The target is the polymerase nucleotidyl transferase domain-containing protein of Rhodopseudomonas palustris.

Target sequence: MLSDPPAVVKPSDALAAHHDRLDAILATFGMTRPRLFGSVARGEDAPGSDLDLLVDAAPGTSLYDFARAEQALERVLGCRVEIVTAGLLAPDVAARIEADLVPLR

Starting minibinder sequence: MTEEEKEEALEALRRMFAEIIDRLERSGLPEEEKRSLRELFERHFRQILDAVDNGEESVEIAARAIRKMERILDRYIERFRRR

In silico complex, binder last:
């Protein structure tokens, strides 16, 4: 028996339960305007899917800041989280994500 | 963490990074994109190693940050596979 056997949740369900805490947590890492992309934004997420978020990040935000933020959100949501900002992506990749964005509300 | 445990952790982080760089170089991405990603990854990797070595960051978070480089690379590569 593992310590967390049925912890695989559908990210959209986790958001419905906890979305009001995300802005505050992200703000502690200098991150604002979380917006959904990927399977959750398309309404296609399943248990075990990632929660994919695009954020605006303060200048100088490092990959370990993103890693800390992801871990903090995962602790609250119970699902894997990936956080990106446009500066970490090729412009055409960022543009495709921008086309699929859905607000968290 | 003992000095021996820290040295082993740093070596493991370097090995993870080397594998990501090897994947990048063999990826088939345009050379300009490879150069840009290499510079990005090397800069952040140096920061990650310094933070662990100085005791400013946990090995767990450092490893996650390095794996994020791999996820970034995956997004670049997947763009070309879907064409």
């Amino acid at each position: 028996m593992l310590s967390d056997p049925p912890a695989v949740v559908k990210p959209s369900d986790a958001l419905a339960a906890h979305h009001d805490r995300l802005d505050a947590i992200l703000a502690t890492f200098g991150m604002t305007r979380p917006r959904l992309f990927g399977s959750v934004a398309r309404g296609e997420d399943a248990p075990g899917s990632d929660l994919d978020l695009l954020v605006d990040a303060a200048p100088g935000t490092s990959l370990y800041d993103f890693a800390r933020a992801e871990q903090a959100l995962e602790r609250v949501l119970g699902c894997r989280v990936e956080i990106v900002t446009a500066g970490l992506l090729a412009p055409d990749v960022a543009a495709r994500i921008e086309a699929d964005l859905v607000p968290l509300r | 963490m003992t000095e021996e445990e820290k040295e082993e952790a740093l070596e493991a982080l370097r090995r993870m990074f080397a594998e990501i760089i090897d994947r990048l170089e063999r990826s088939g991405l345009p050379e300009e994109e490879k150069r840009s990603l290499r510079e990005l990854f090397e800069r952040h990797f140096r920061q990650i190693l310094d933070a662990v070595d100085n005791g400013e960051e946990s090995v767990e978070i450092a490893a996650r940050a390095i794996r994020k480089m791999e996820r970034i690379l995956d997004r670049y590569i997947e763009r070309f596979r879907r064409r």

All structures and binding changes here are a model's predictions for each variant, not measurements.

Variant E60H+A65L, assessed against the target, shows essentially no change in predicted affinity. On the binder's third helix, H60 hydrogen-bonds to target Q71, which the glutamate only grazed. L65 keeps the alanine's contact with target L63 but loses target Y64. These small changes may offset one another, and the starting design remains the incumbent.

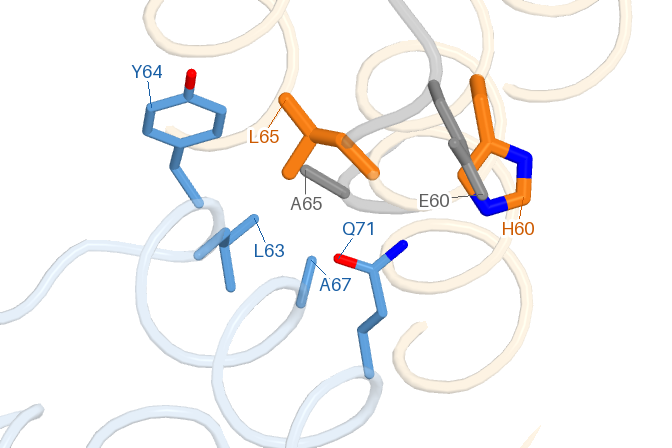
Substitutions A65L and E60H beside target L63, Y64, A67 and Q71, with old side chains in gray, new ones in orange and target residues in blue. The close-ups each come from a single predicted structure, whose polar contacts are dashed; the description keeps to bonds found in a majority of the models.

Predicted affinity following I61L+A65E turns out far lower. In the incumbent, I61 rests against target R68 and Q71, and A65 against target L63 and Y64. The variant cannot be placed reliably on the target and is dropped. Burying a carboxylate against hydrophobic side chains is a plausible cause, though the leucine may contribute.

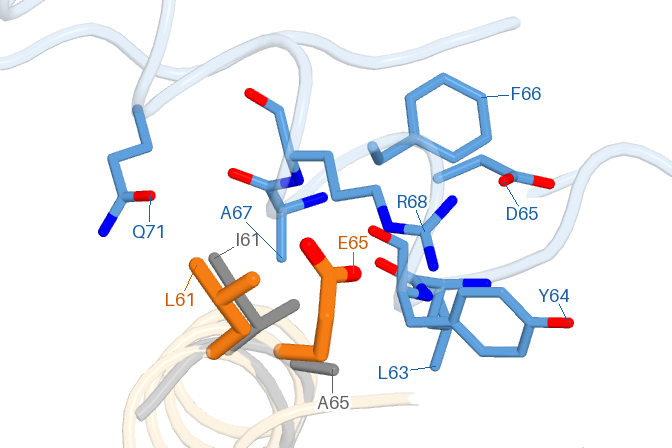
A65E and I61L, laid onto the earlier design's pose, near target L63, Y64, R68 and Q71.

Next to the incumbent, the I61Y+R64W variant is predicted to bind much worse. Binder R64 normally forms salt bridges with target E70 and E74, which tryptophan cannot do, and two large rings a helical turn apart may crowd the interface. No dependable pose emerges to test either explanation, and neither substitution is kept.

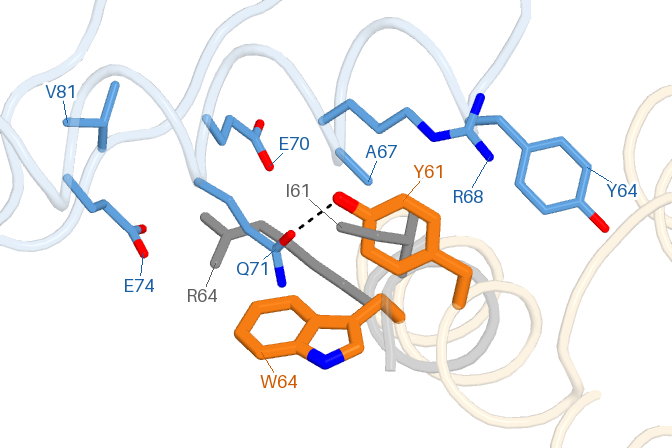
R64W and I61Y with target A67, R68, E70, Q71 and E74.

Variant I61M+Y76Q shows a loss in computed affinity. M61 lies across target Y64, A67 and R68, so that position still supplies packing. Further along the third helix, Y76 had covered target L89 and A90 and hydrogen-bonded to the A90 backbone, whereas glutamine hardly reaches this loop. The missing ring is the likelier cause, and the incumbent stands.

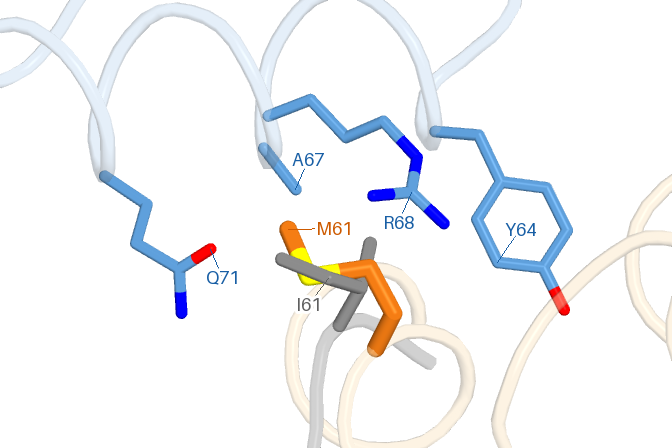
I61M with target Y64, A67, R68 and Q71.

Modelled affinity after H44Y+A65M is far lower, and the pair is discarded. In the incumbent, H44 on the second helix touches target S62 and L63 and hydrogen-bonds to the L63 backbone, while A65 meets the same leucine. Enlarging both side chains may leave it too little room, but the variant gives no trustworthy pose to confirm this.

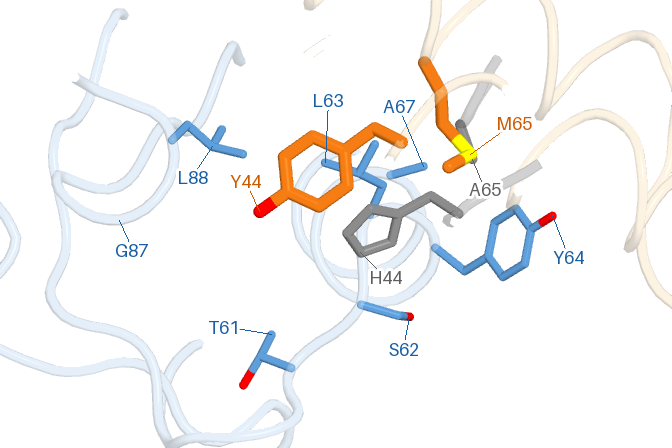
H44Y and A65M around target S62, L63 and Y64.

Compared with the incumbent, S36Y+A51I is predicted to bind much better. Neither of these second-helix positions had a stable contact before. Now Y36 hydrogen-bonds to the backbone of target G87, and I51 packs against target Y64, which binder S58 and A62 also engage. Although binder E57 loses its salt bridge to target R68, the broader footprint appears to outweigh that. The credit cannot be divided, and both substitutions enter the new incumbent.

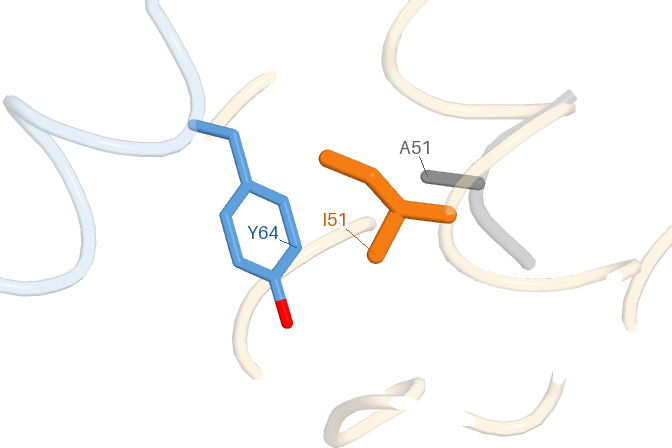
A51I beside target Y64.

Variant Y76W+R79A brings a gain in predicted affinity. Tryptophan retains the tyrosine's packing against target L89 and A90, extends it to P91, and hydrogen-bonds to the backbone of L88 instead of A90. The larger ring seems well suited to covering this loop. A79 gives up the arginine's salt bridge with target D92, but binder R83 takes over that pairing. Both substitutions are carried forward.

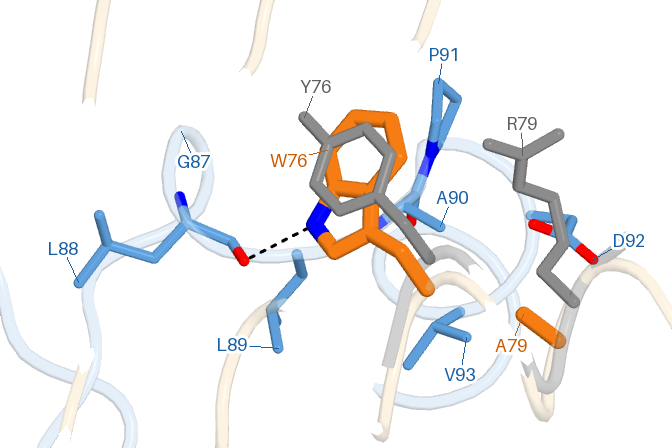
Y76W and R79A along the target stretch from G87 to V93.

Computed affinity following E11A+I21M is about the same. Both positions lie on the binder's first helix and make no lasting contact with the target before or after, which probably explains the indifference. The incumbent is retained.

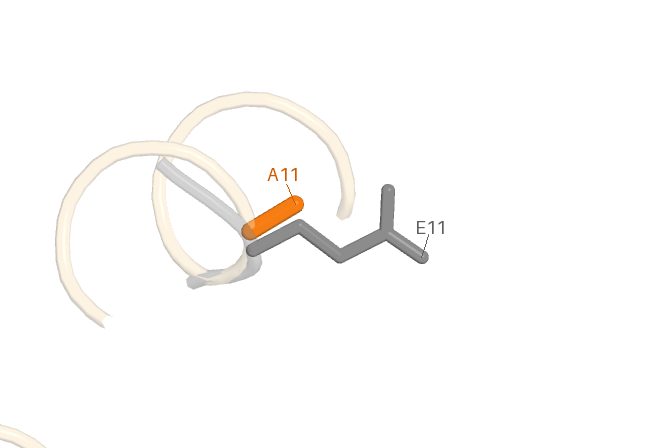
E11A, with no target residue close enough to be drawn.

Set beside the incumbent, L40Q+W76R is expected to bind worse. Binder L40 had packed against target L88, a contact that glutamine does not maintain. R76 touches only target A90, losing the rest of the tryptophan's loop contacts, and binder Y36 and H44 lose their hydrogen bonds to the target backbone. Both substitutions put polar groups where nonpolar packing had been, so either could be responsible. Neither is kept.

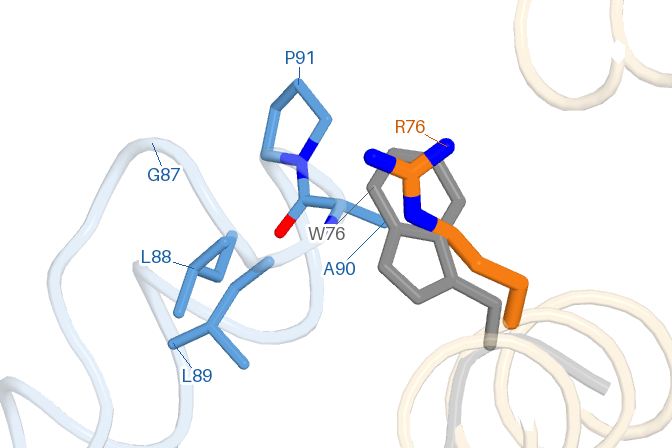
W76R with target L88, L89, A90 and P91.

Variant E57D+S58A produces no appreciable change in modelled affinity. Near the start of the third helix, the shorter D57 loses the glutamate's hydrogen bond and packing with target Y64, while A58 packs against that tyrosine in place of a backbone hydrogen bond. These polar contacts appear dispensable, and the incumbent stays.

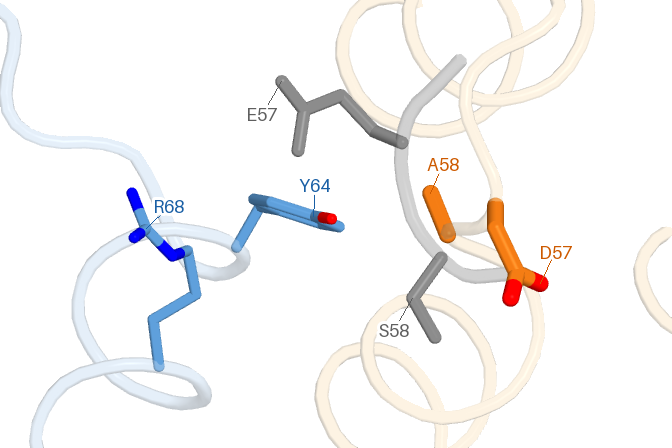
S58A and E57D near target Y64 and R68.

Predicted affinity following H44N+R75Q turns out higher. The compact N44 preserves the histidine's packing and backbone hydrogen bond at target L63. Q75 abandons salt bridges with target D52 and E82, and instead hydrogen-bonds to the backbone of target L88 and A90 while touching L89 and V93. An amide can both donate and accept hydrogen bonds, which may suit exposed loop backbone. Neither substitution is tested alone, and both join the incumbent.

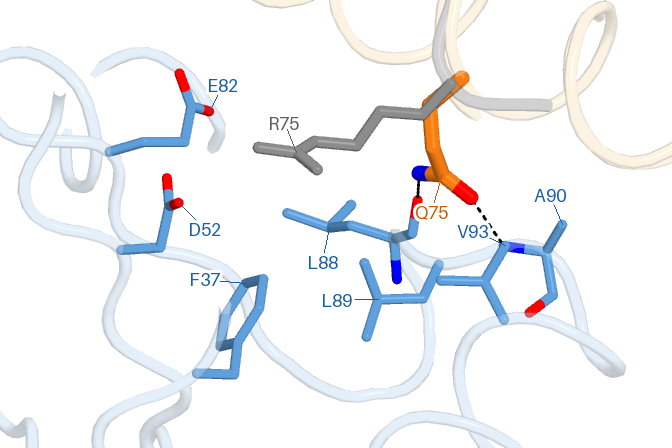
R75Q among target D52, E82, L88, L89, A90 and V93.

Next to this incumbent, E57N+S58A is predicted to bind about equally well. Binder position 57 has no persistent contact as either glutamate or asparagine. A58 packs against target Y64, which serine only brushed, but the addition seems too small to matter and the pair is not adopted.

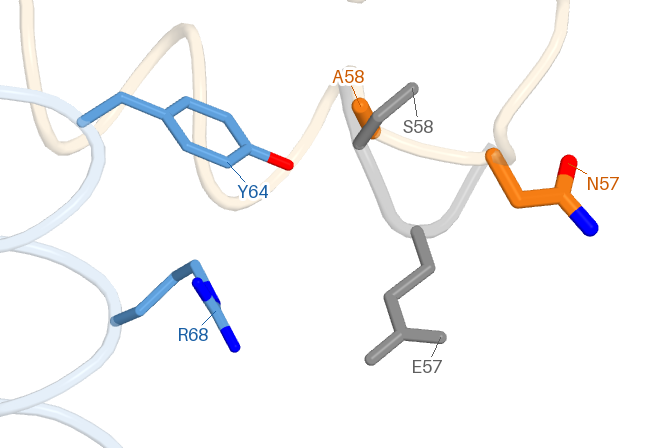
S58A and E57N near target Y64 and R68.

Variant A62E+R83H leaves computed affinity essentially unchanged. E62 makes fuller contact with target Y64 than alanine did, while histidine at the binder's C-terminus loses the salt bridge to target D92. The effects may cancel or may both be minor, and the incumbent holds.

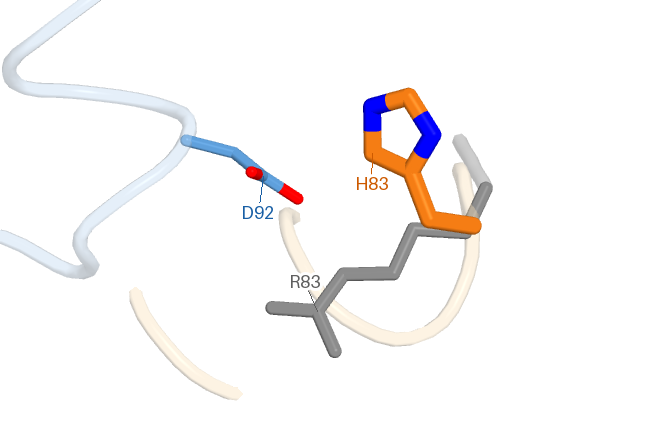
R83H beside target D92.

Modelled affinity after E57W+R64H stays about level. W57 merely skims target Y64. H64 loses the arginine's salt bridges to target E70 and E74 and its hydrogen bond to the V81 backbone, but still touches A67 and hydrogen-bonds to E70. A full positive charge therefore seems unnecessary here. The incumbent is unchanged.

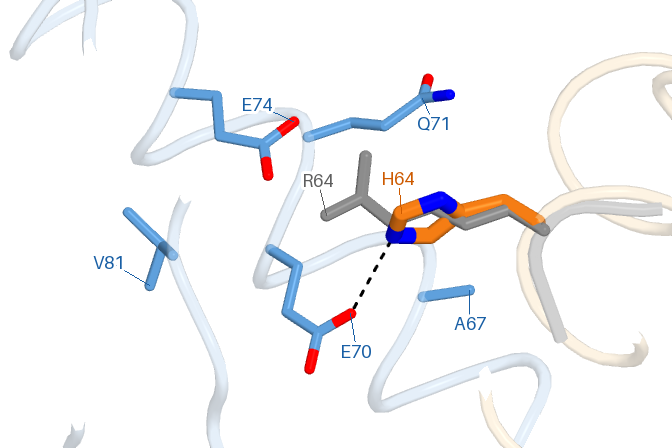
R64H with target A67, E70, E74 and V81.

Against the incumbent, S58D+W76E is predicted to bind far worse. D58, like the serine, is marginal to the interface. E76 contacts only target A90, and neighbouring binder Q75 loses its hydrogen bonds to the loop backbone. This suggests that the tryptophan both covers the loop and helps hold the glutamine against it. The variant is rejected.

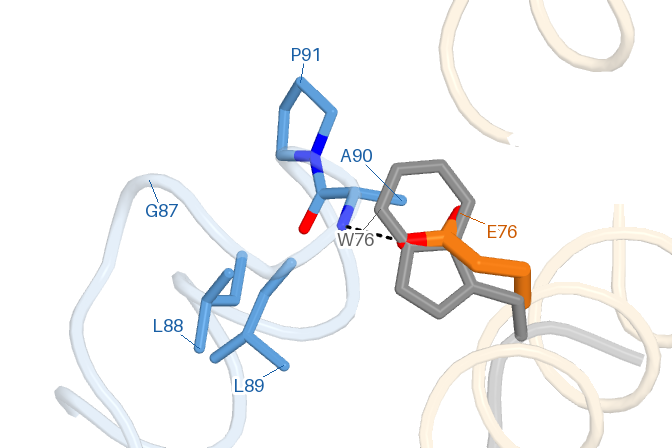
W76E with target L88, L89, A90 and P91.

Variant R64Y+R82V shows no real change in predicted affinity. The binder's new tyrosine replaces the salt bridges to target E70 and E74 with hydrogen bonds, so a ring with a polar group appears acceptable here. V82 removes a positive charge near target R96, with no evident net benefit. Neither substitution is carried forward.

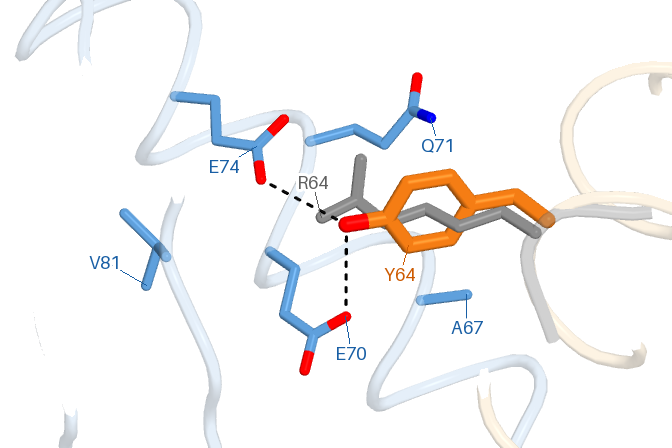
R64Y with target A67, E70, Q71 and E74.

Computed affinity following I61E+K68N turns out about the same. E61 still packs against target Y64 and R68 and adds a hydrogen bond to the tyrosine. Binder K68 had touched target L63 and F66, formed salt bridges with E70 and E82, and hydrogen-bonded to the I83 backbone, whereas N68 offers only a hydrogen bond to E70. The contacts do not explain why so large a loss is tolerated. The incumbent remains.

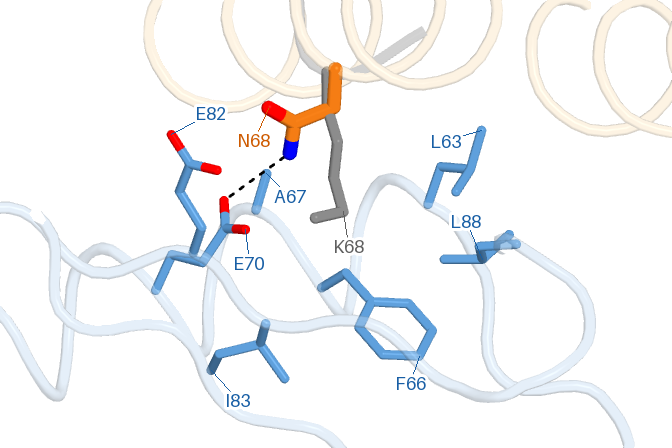
K68N among target L63, F66, E70, E82 and I83.

Relative to the incumbent, K68L+W76I is expected to bind worse. L68 keeps the packing against target L63 and F66 but none of the lysine's polar contacts, and I76 scarcely reaches target A90. Since the lysine was replaceable in the previous variant, the lost tryptophan is the stronger suspect, which would mean that hydrophobicity alone is insufficient at position 76. The variant is set aside.

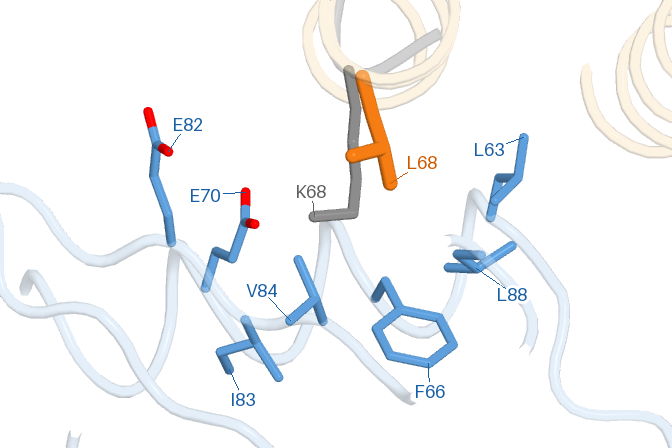
K68L among target L63, F66, E70, E82 and I83.

The best design overall carries S36Y+H44N+A51I+R75Q+Y76W+R79A. Its interface is modelled with confidence, and it is predicted to bind far better than the starting design.

Final sequence: MTEEEKEEALEALRRMFAEIIDRLERSGLPEEEKRYLRELFERNFRQILDIVDNGEESVEIAARAIRKMERILDQWIEAFRRR

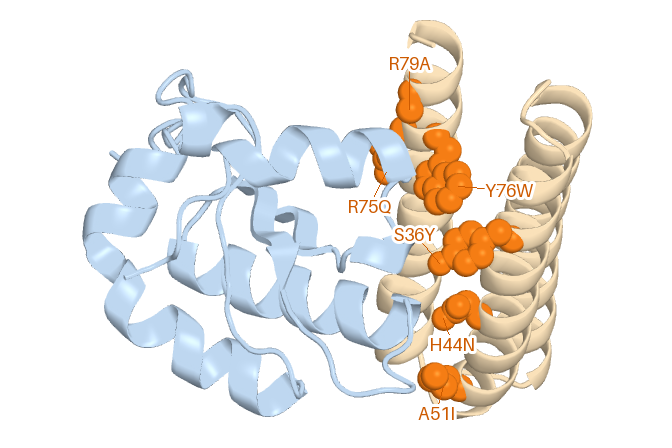
The whole final complex, with the target in pale blue, the binder in pale orange and side chains that differ from the start as orange spheres.

The predictions favor a binder that holds both the target's G87 to V93 stretch and its hydrophobic L63 and Y64. At the first site, the clearest preference is for a broad aromatic side chain at binder position 76, with tryptophan in the best design. Every variant with glutamine, arginine, glutamate or isoleucine there fares worse, although each carries a second substitution. Around that ring, the favored binder uses Q75 and Y36 to hydrogen-bond to the target backbone, and nonpolar L40 and I72 to cover target L88.

At the second site, the predictions favor aliphatic side chains at binder positions 48 and 51 against target Y64, and a compact hydrogen-bonding residue at 44 against target L63. Alanine suffices at binder position 65, and leucine is tolerated. Binder positions 64 and 68 face the target's glutamates and accept some neutral hydrogen-bond donors as well as basic residues, while changes tried at 57, 62, 82, 83 and on the first helix make little difference. Beyond losing the ring at 76, the things to avoid, as inferred from paired substitutions, are a charge at 65 and added bulk at both 44 and 65 or at both 61 and 64.